Exploring a minibinder's interface with a bacterial plasmid stabilization system protein

The starting design was a minibinder of 93 residues, modelled with its second and third helices and its C-terminal loop lying against a bacterial plasmid stabilization system protein. All structures and binding effects described here are predictions, and none was measured.

The target sequence: MKYSFHPEAEIEFIEAIEYYEERESGLGYDFAIEVYSAIERMIAFPKAWPIIEEDIRRSLVRRFPYGILYSAEKEGVCIVAVMHLHREPKYWKHRI

The starting binder sequence: MTKEELVKLVEEILEKYKDKYLVRDENGNPIVFDENGEEITKAEYIERIYDQLIPIEDYIIKKGDEELLKVFNEEMGKVGEFLVEEFGDDYYR

Predicted structure:
Amino acid sequence: MKYSFHPEAEIEFIEAIEYYEERESGLGYDFAIEVYSAIERMIAFPKAWPIIEEDIRRSLVRRFPYGILYSAEKEGVCIVAVMHLHREPKYWKHRI
Amino acid sequence: MTKEELVKLVEEILEKYKDKYLVRDENGNPIVFDENGEEITKAEYIERIYDQLIPIEDYIIKKGDEELLKVFNEEMGKVGEFLVEEFGDDYYR
């Protein structure tokens, strides 16, 4: 298994997709594609993104004001948050 | 490509878009343009920036150069900060 979502991160991902789709038809799909593409890059190079807190790294989503917070683990990556960049910096800490 | 060359390349792309394709109205709000001088949406402006950056990332990934990728990701943090600062939460509209 190469990656997994914390349940709250998955909720954030779905909510962001819905937000963008309501803004413009097809935009939620574009957002989802960029998130999945970022995850593929994380899996290929799990330590290429900077650590922001403890063992958690952040990769930016192309074209959208979102970051993906993840931990690099032996068997893949664990997605901790799909986070809007203006959000409270540490709101996700209870998930780890 | 050296780390220094990569940093300069990303900086040149970003500075081009900051200087050449963006002006401010009387309230300080950004108005953005294409290469023909025609006003475009914030989304189109951002897409054009990424169209220049994505091939660089793809090149680095194809080479498997993890150290260059780390540098690129640091520079992309700066690009992300610029976009959020200029366009806020709403830069897809």

On the binder's second helix, D51, E57 and D58 formed salt bridges with a basic patch made of the target's R41, R62 and R63. The third helix rested on the target's F45, A48 and W49 and, farther along, L85 and H86. The binder's tail laid Y91 and Y92 over target residues L27, R63, F64 and P65. Each variant was made from the best design so far, the parent sequence, and compared with it.

The first variant, E66D, shortened a glutamate on the third helix that only grazed the target's F45, K47 and A48. It ranked far worse, and no reliable complex was predicted. The charge was unchanged and the original contact faint, so the contacts did not explain the loss.

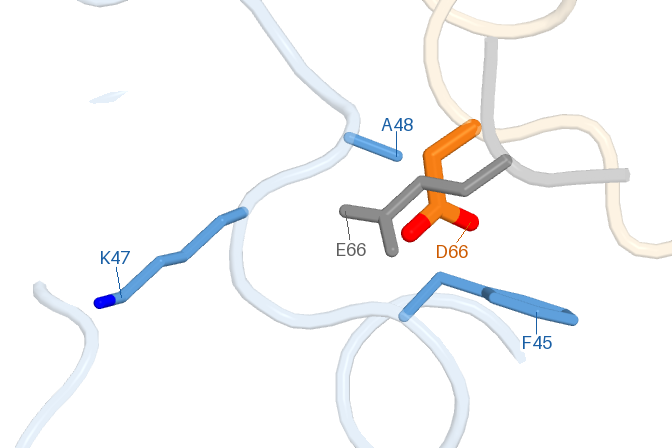
E66D near the target's F45, K47 and A48, with the old side chain gray, the new one orange and the target's residues blue. The close-ups each come from a single predicted structure, whose polar contacts are dashed; a bond that most other predictions lack is treated as absent in the text.

Y91V+Y92F changed both tail tyrosines. Y91 had rested on the target's R63, F64 and P65, while Y92 lay against L27 and F64 and hydrogen-bonded to the R63 backbone. The pair underperformed badly in silico, with no dependable binding pose. Losing a ring at 91 or a hydroxyl at 92 could have been responsible.

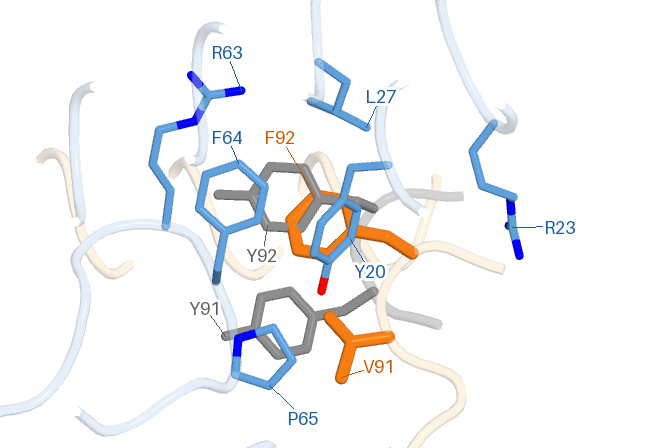
Y91V+Y92F with the target's L27, R63, F64 and P65.

R93Y replaced the binder's terminal arginine, which sat near the like charge of the target's R23. This variant ranked about level with the parent. The tyrosine only brushed the target's Y19 and R23, and the binder's Y91 lost its packing on R63, perhaps offsetting any relief from repulsion.

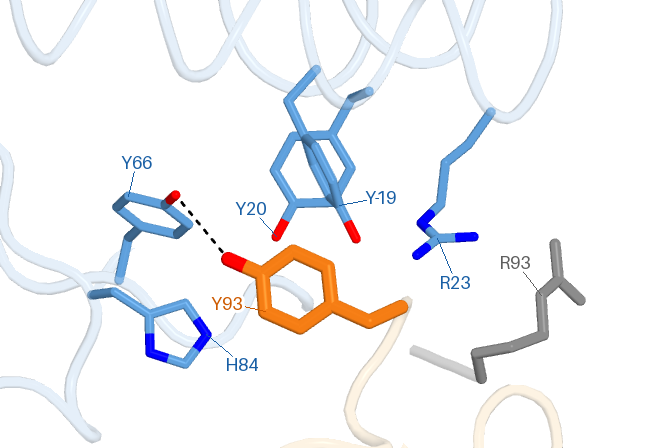
R93Y near the target's Y19 and R23, with the old binder laid onto the new pose.

E47F put an aromatic ring on the second helix, where a glutamate had made glancing contact with the target's R63. By the score it was far inferior, and the model could not place it confidently. A bulky, uncharged group may have been a poor neighbor for that arginine.

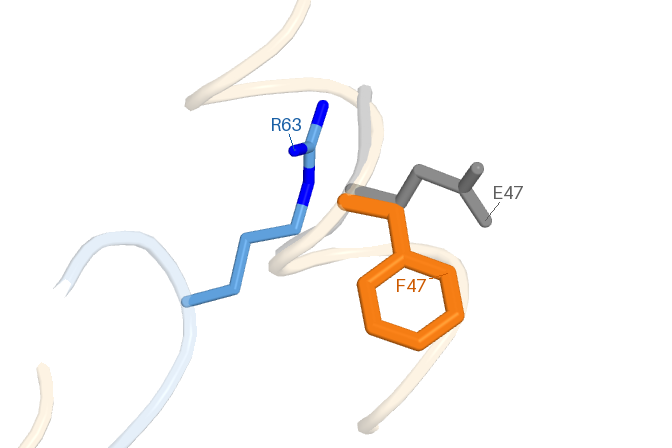
E47F beside the target's R63, with the variant laid onto the earlier design's pose.

E66Q returned to the glutamate skimming the target's F45, K47 and A48, keeping its length while removing its charge. It ranked far worse, again without a trustworthy pose. Together with E66D, this suggested that both reach and charge mattered here, though the sparse contacts did not show why.

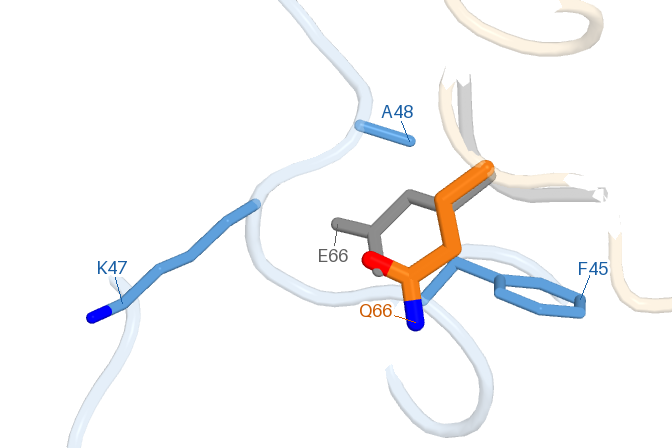
E66Q with the target's F45, K47 and A48.

G77N added a side chain to the third helix, where glycine had scarcely reached the target's L60. The variant outperformed the starting design in silico. The asparagine hydrogen-bonded to the target's R58, probably supplying a polar anchor that glycine could not. G77N entered the parent sequence.

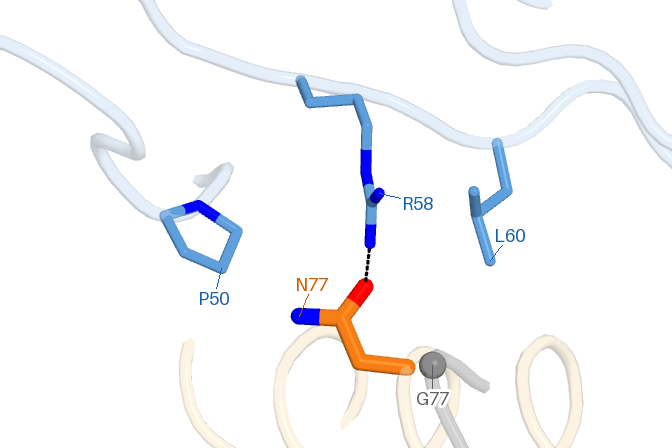
G77N with the target's P50, R58 and L60.

K70Q neutralized a binder lysine that leaned on the target's A48. The ranking hardly moved. Glutamine kept that packing and added a hydrogen bond to the backbone of the target's K47, but an exposed bond may gain little over bonding to water. The parent kept its lysine.

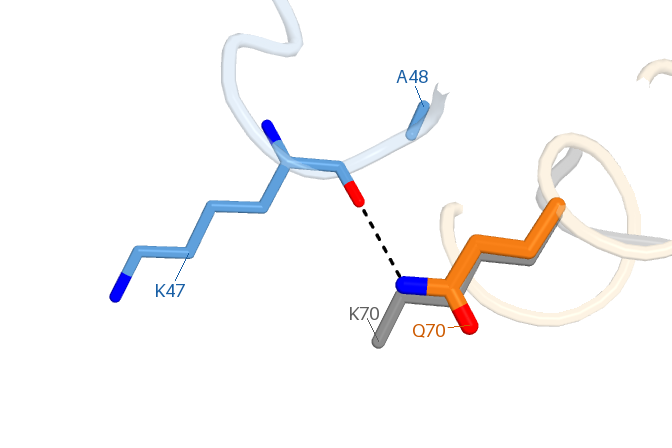
K70Q with the target's K47 and A48.

L69I+D90E combined two conservative mutations. L69 had packed against the target's F45 and A48, and D90 had made a hydrogen bond to its Y19 and a salt bridge to its R23. The combination was inferior by the score. Isoleucine kept the same partners, E90 found no lasting contact, and the binder's Y92 picked up the target's Y20. Either the lost polar contacts or a branched residue less suited to a helix might have been the cost.

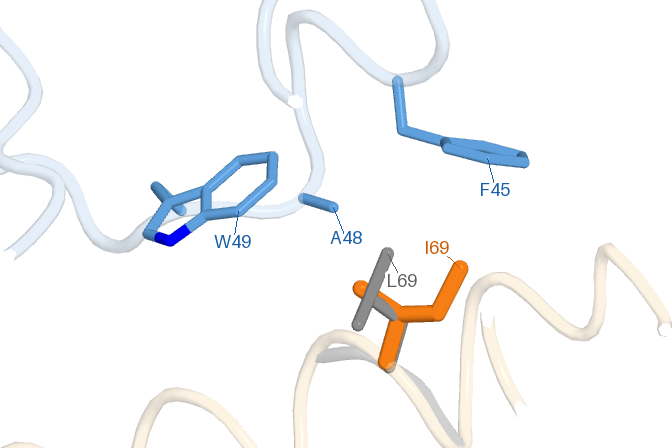
L69I, from L69I+D90E, with the target's F45, A48 and W49.

Y91W enlarged the tail ring that lay on the target's R63, F64 and P65. It ranked better and was carried forward alongside G77N. Tryptophan touched the same residues, and its broader face plausibly covered them more fully, even though the binder's Y50 lost its packing on the target's R62.

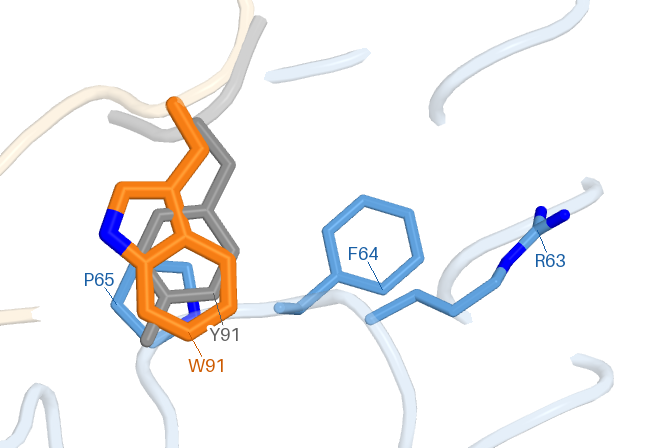
Y91W against the target's R63, F64 and P65.

E57Y+I61E altered the second helix, where E57 had salt bridges to the target's R41 and R62, and I61 packed on R41 and F45. This variant underperformed by a wide margin, yielding no credible complex. It removed an acid from between arginines and put a charge beside a phenyl ring, and either could have been damaging.

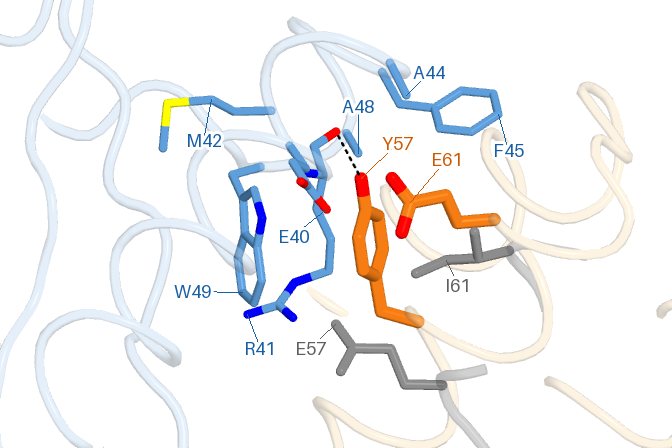
E57Y+I61E with the target's R41, F45 and neighboring residues.

E47I+E66D changed two binder glutamates. In the current parent, E47 formed a salt bridge with the target's R63, and E66 packed on F45. The pair was far inferior by the score, and its placement was uncertain. E66D had done as much alone in the starting design, so little could be concluded about isoleucine at 47.

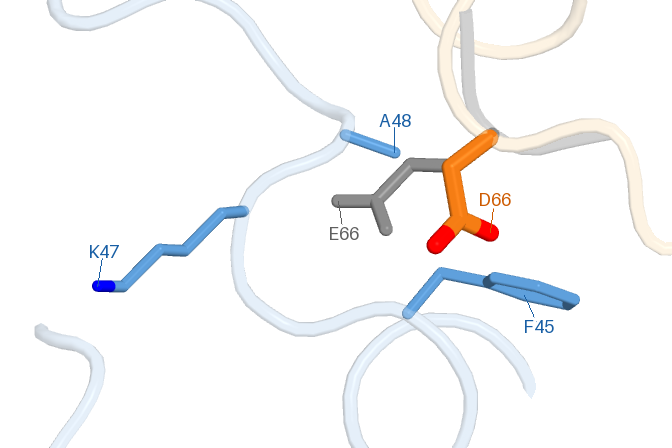
E66D, from E47I+E66D, near the target's F45, K47 and A48, with the variant laid onto the earlier design's pose.

E66Y offered a ring in place of that same glutamate against the target's F45. It ranked worse. Yet the tyrosine packed on the target's F45, K47 and A48 and hydrogen-bonded to the backbones of the latter two. A richer set of contacts evidently did not replace whatever glutamate contributed.

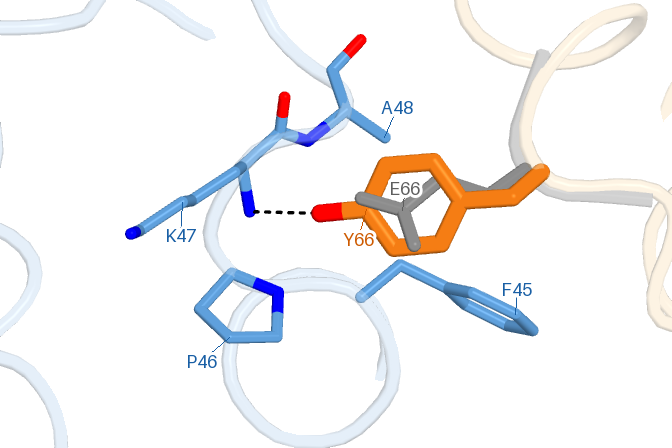
E66Y with the target's F45, P46, K47 and A48.

D90K reversed the charge of the tail aspartate that engaged the target's Y19 and R23. In silico it was roughly even with the parent, which was retained. Both interactions vanished, and lysine sat near the positive R23. These contacts therefore seemed dispensable, which weakened the case for blaming their loss in L69I+D90E.

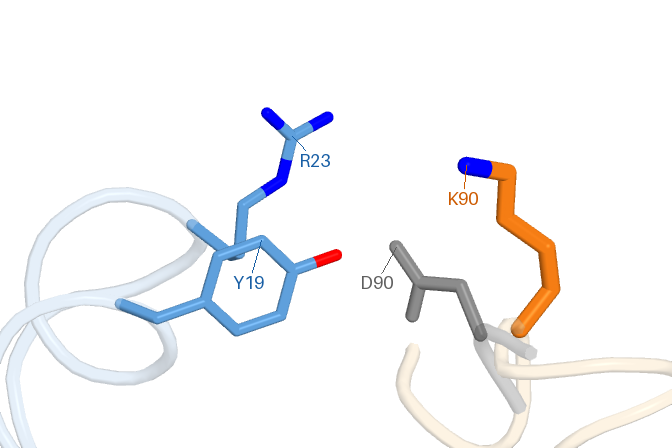
D90K near the target's Y19 and R23.

E47D+Y92R shortened the acid paired with the target's R63 and replaced the tyrosine that packed on L27 and F64 and bonded to the R63 backbone. The variant was superior by the score, and both mutations joined the parent sequence. D47 kept the salt bridge and added a backbone hydrogen bond with R63. R92 preserved the tyrosine's contacts and also packed on the target's Y20, while the binder's Y50 regained R62. A closer fit around R63 may have helped, but neither mutation was tested alone.

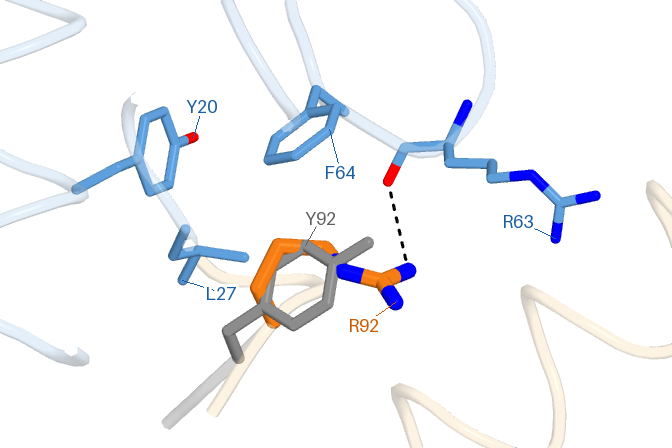
Y92R, from E47D+Y92R, with the target's Y20, L27, R63 and F64.

D47W exchanged that new aspartate, with its salt bridge and hydrogen bond to the target's R63, for tryptophan. It underperformed heavily in silico. The ring merely packed on R63, the binder's R92 lost its bond to that residue's backbone, and D89 lost its packing on the target's H86. Like E47F, it suggested that this site preferred an acid to hydrophobic bulk.

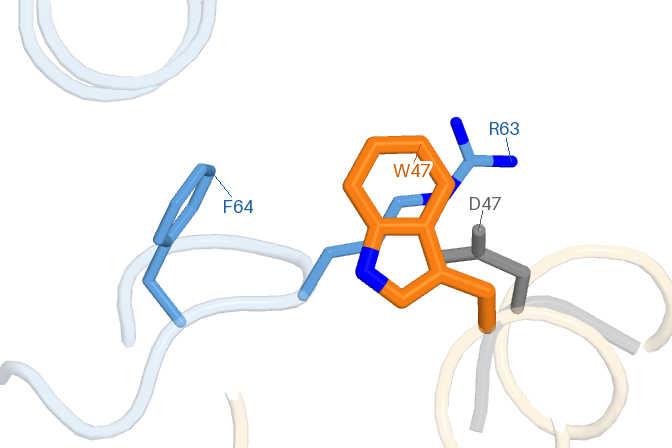
D47W with the target's R63 and F64.

N77D put a charge on the binder residue that hydrogen-bonded to the target's R58. It ranked essentially the same, so asparagine stayed. The hydrogen bond became a salt bridge, suggesting that a short polar partner for R58 was enough, charged or not.

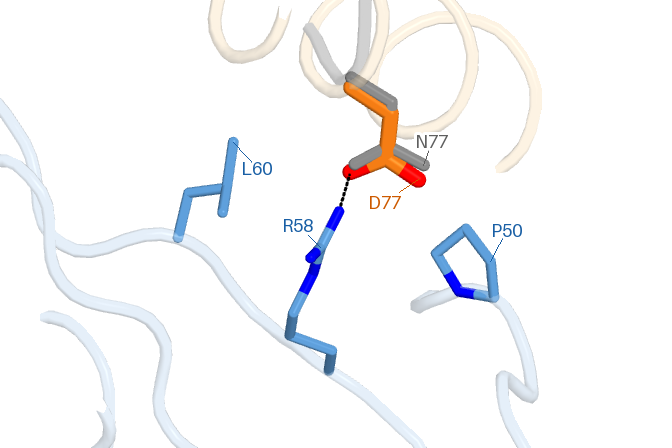
N77D with the target's P50, R58 and L60.

E57D shortened the glutamate that bridged the target's R41 and R62. The result was inferior to the parent by the score. Aspartate held only R62, and the binder's N77 lost its bond to the target's R58. Glutamate's extra methylene was probably needed to reach both arginines.

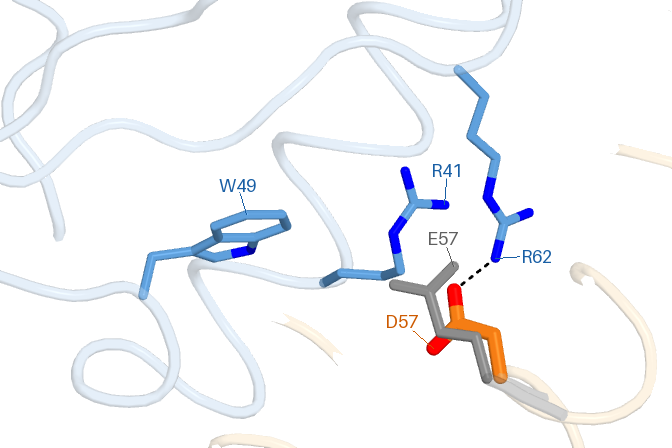
E57D with the target's R41, W49 and R62.

N73D+E74P changed adjacent residues in the third helix. N73 had packed on the target's W49 and hydrogen-bonded to it and to the A48 backbone, whereas E74 had no persistent partner. The variant ranked far worse. D73 kept W49 and touched P50 but lost the A48 bond, and P74 made no steady contact. The binder's Y50, E57 and L69 also let go of the target's R62, R41 and F45, respectively. Proline may have distorted the helix, and aspartate lacks asparagine's hydrogen-bond donor, but the two effects could not be separated.

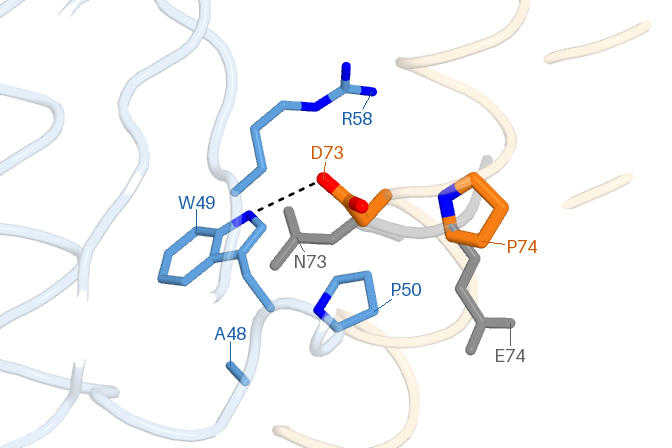
N73D+E74P with the target's A48, W49, P50 and R58.

I46L rearranged a side chain on the second helix that had just brushed the target's R63. It underperformed the parent in silico. Leucine did pack on R63, and in the tail R92 gained the target's P65 while R93 gained E24 and L27. However, the binder's W91 lost R63, D89 lost its backbone bond to H84, and D90 lost its salt bridge to R23. The tail had apparently shifted into a less favorable arrangement.

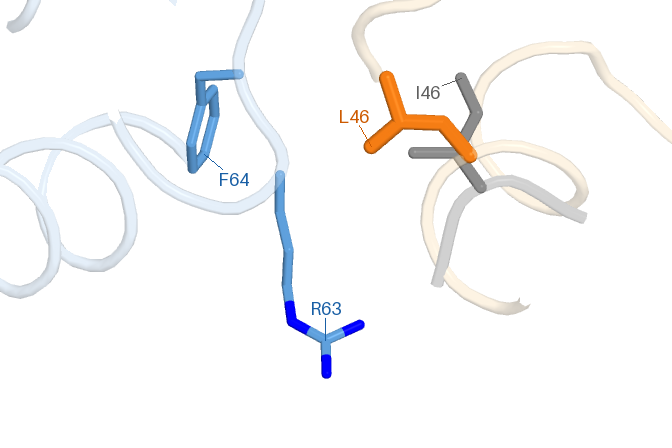
I46L with the target's R63 and F64.

The best design overall carried E47D+G77N+Y91W+Y92R. It ranked far better than the starting design, and its interface was predicted with confidence.

The final binder sequence: MTKEELVKLVEEILEKYKDKYLVRDENGNPIVFDENGEEITKAEYIDRIYDQLIPIEDYIIKKGDEELLKVFNEEMNKVGEFLVEEFGDDWRR

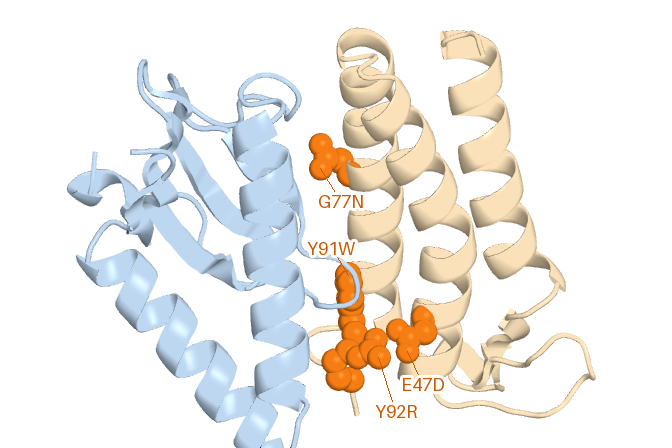
The whole final complex, with the target pale blue, the binder pale orange and the side chains that differ from the start as orange spheres.

For this target, the predictions favored acids on the binder's second helix facing the arginine patch: aspartate at 47 for R63 and the longer glutamate at 57 for R41 and R62. The binder's D51 and D58 added salt bridges there, and Y50 and I54 added packing, though these were never varied. Around the target's F45, A48 and W49, the favored design kept nonpolar I61 and L69, the amide of N73, and glutamate at 66, where every replacement ranked lower. A short polar side chain at binder position 77 suited the target's R58. In the tail, the predictions favored a large aromatic at 91 over the target's R63, F64 and P65, and, in combination with D47, arginine at 92 against Y20, L27 and F64.

Binder positions 70, 90 and 93 tolerated the single mutations tried. The predictions argued against large rings at 47, a shorter acid at 57, leucine at 46 and, less certainly, proline in the third helix. Added contacts alone did not guarantee better predicted binding, particularly when existing ones were lost elsewhere.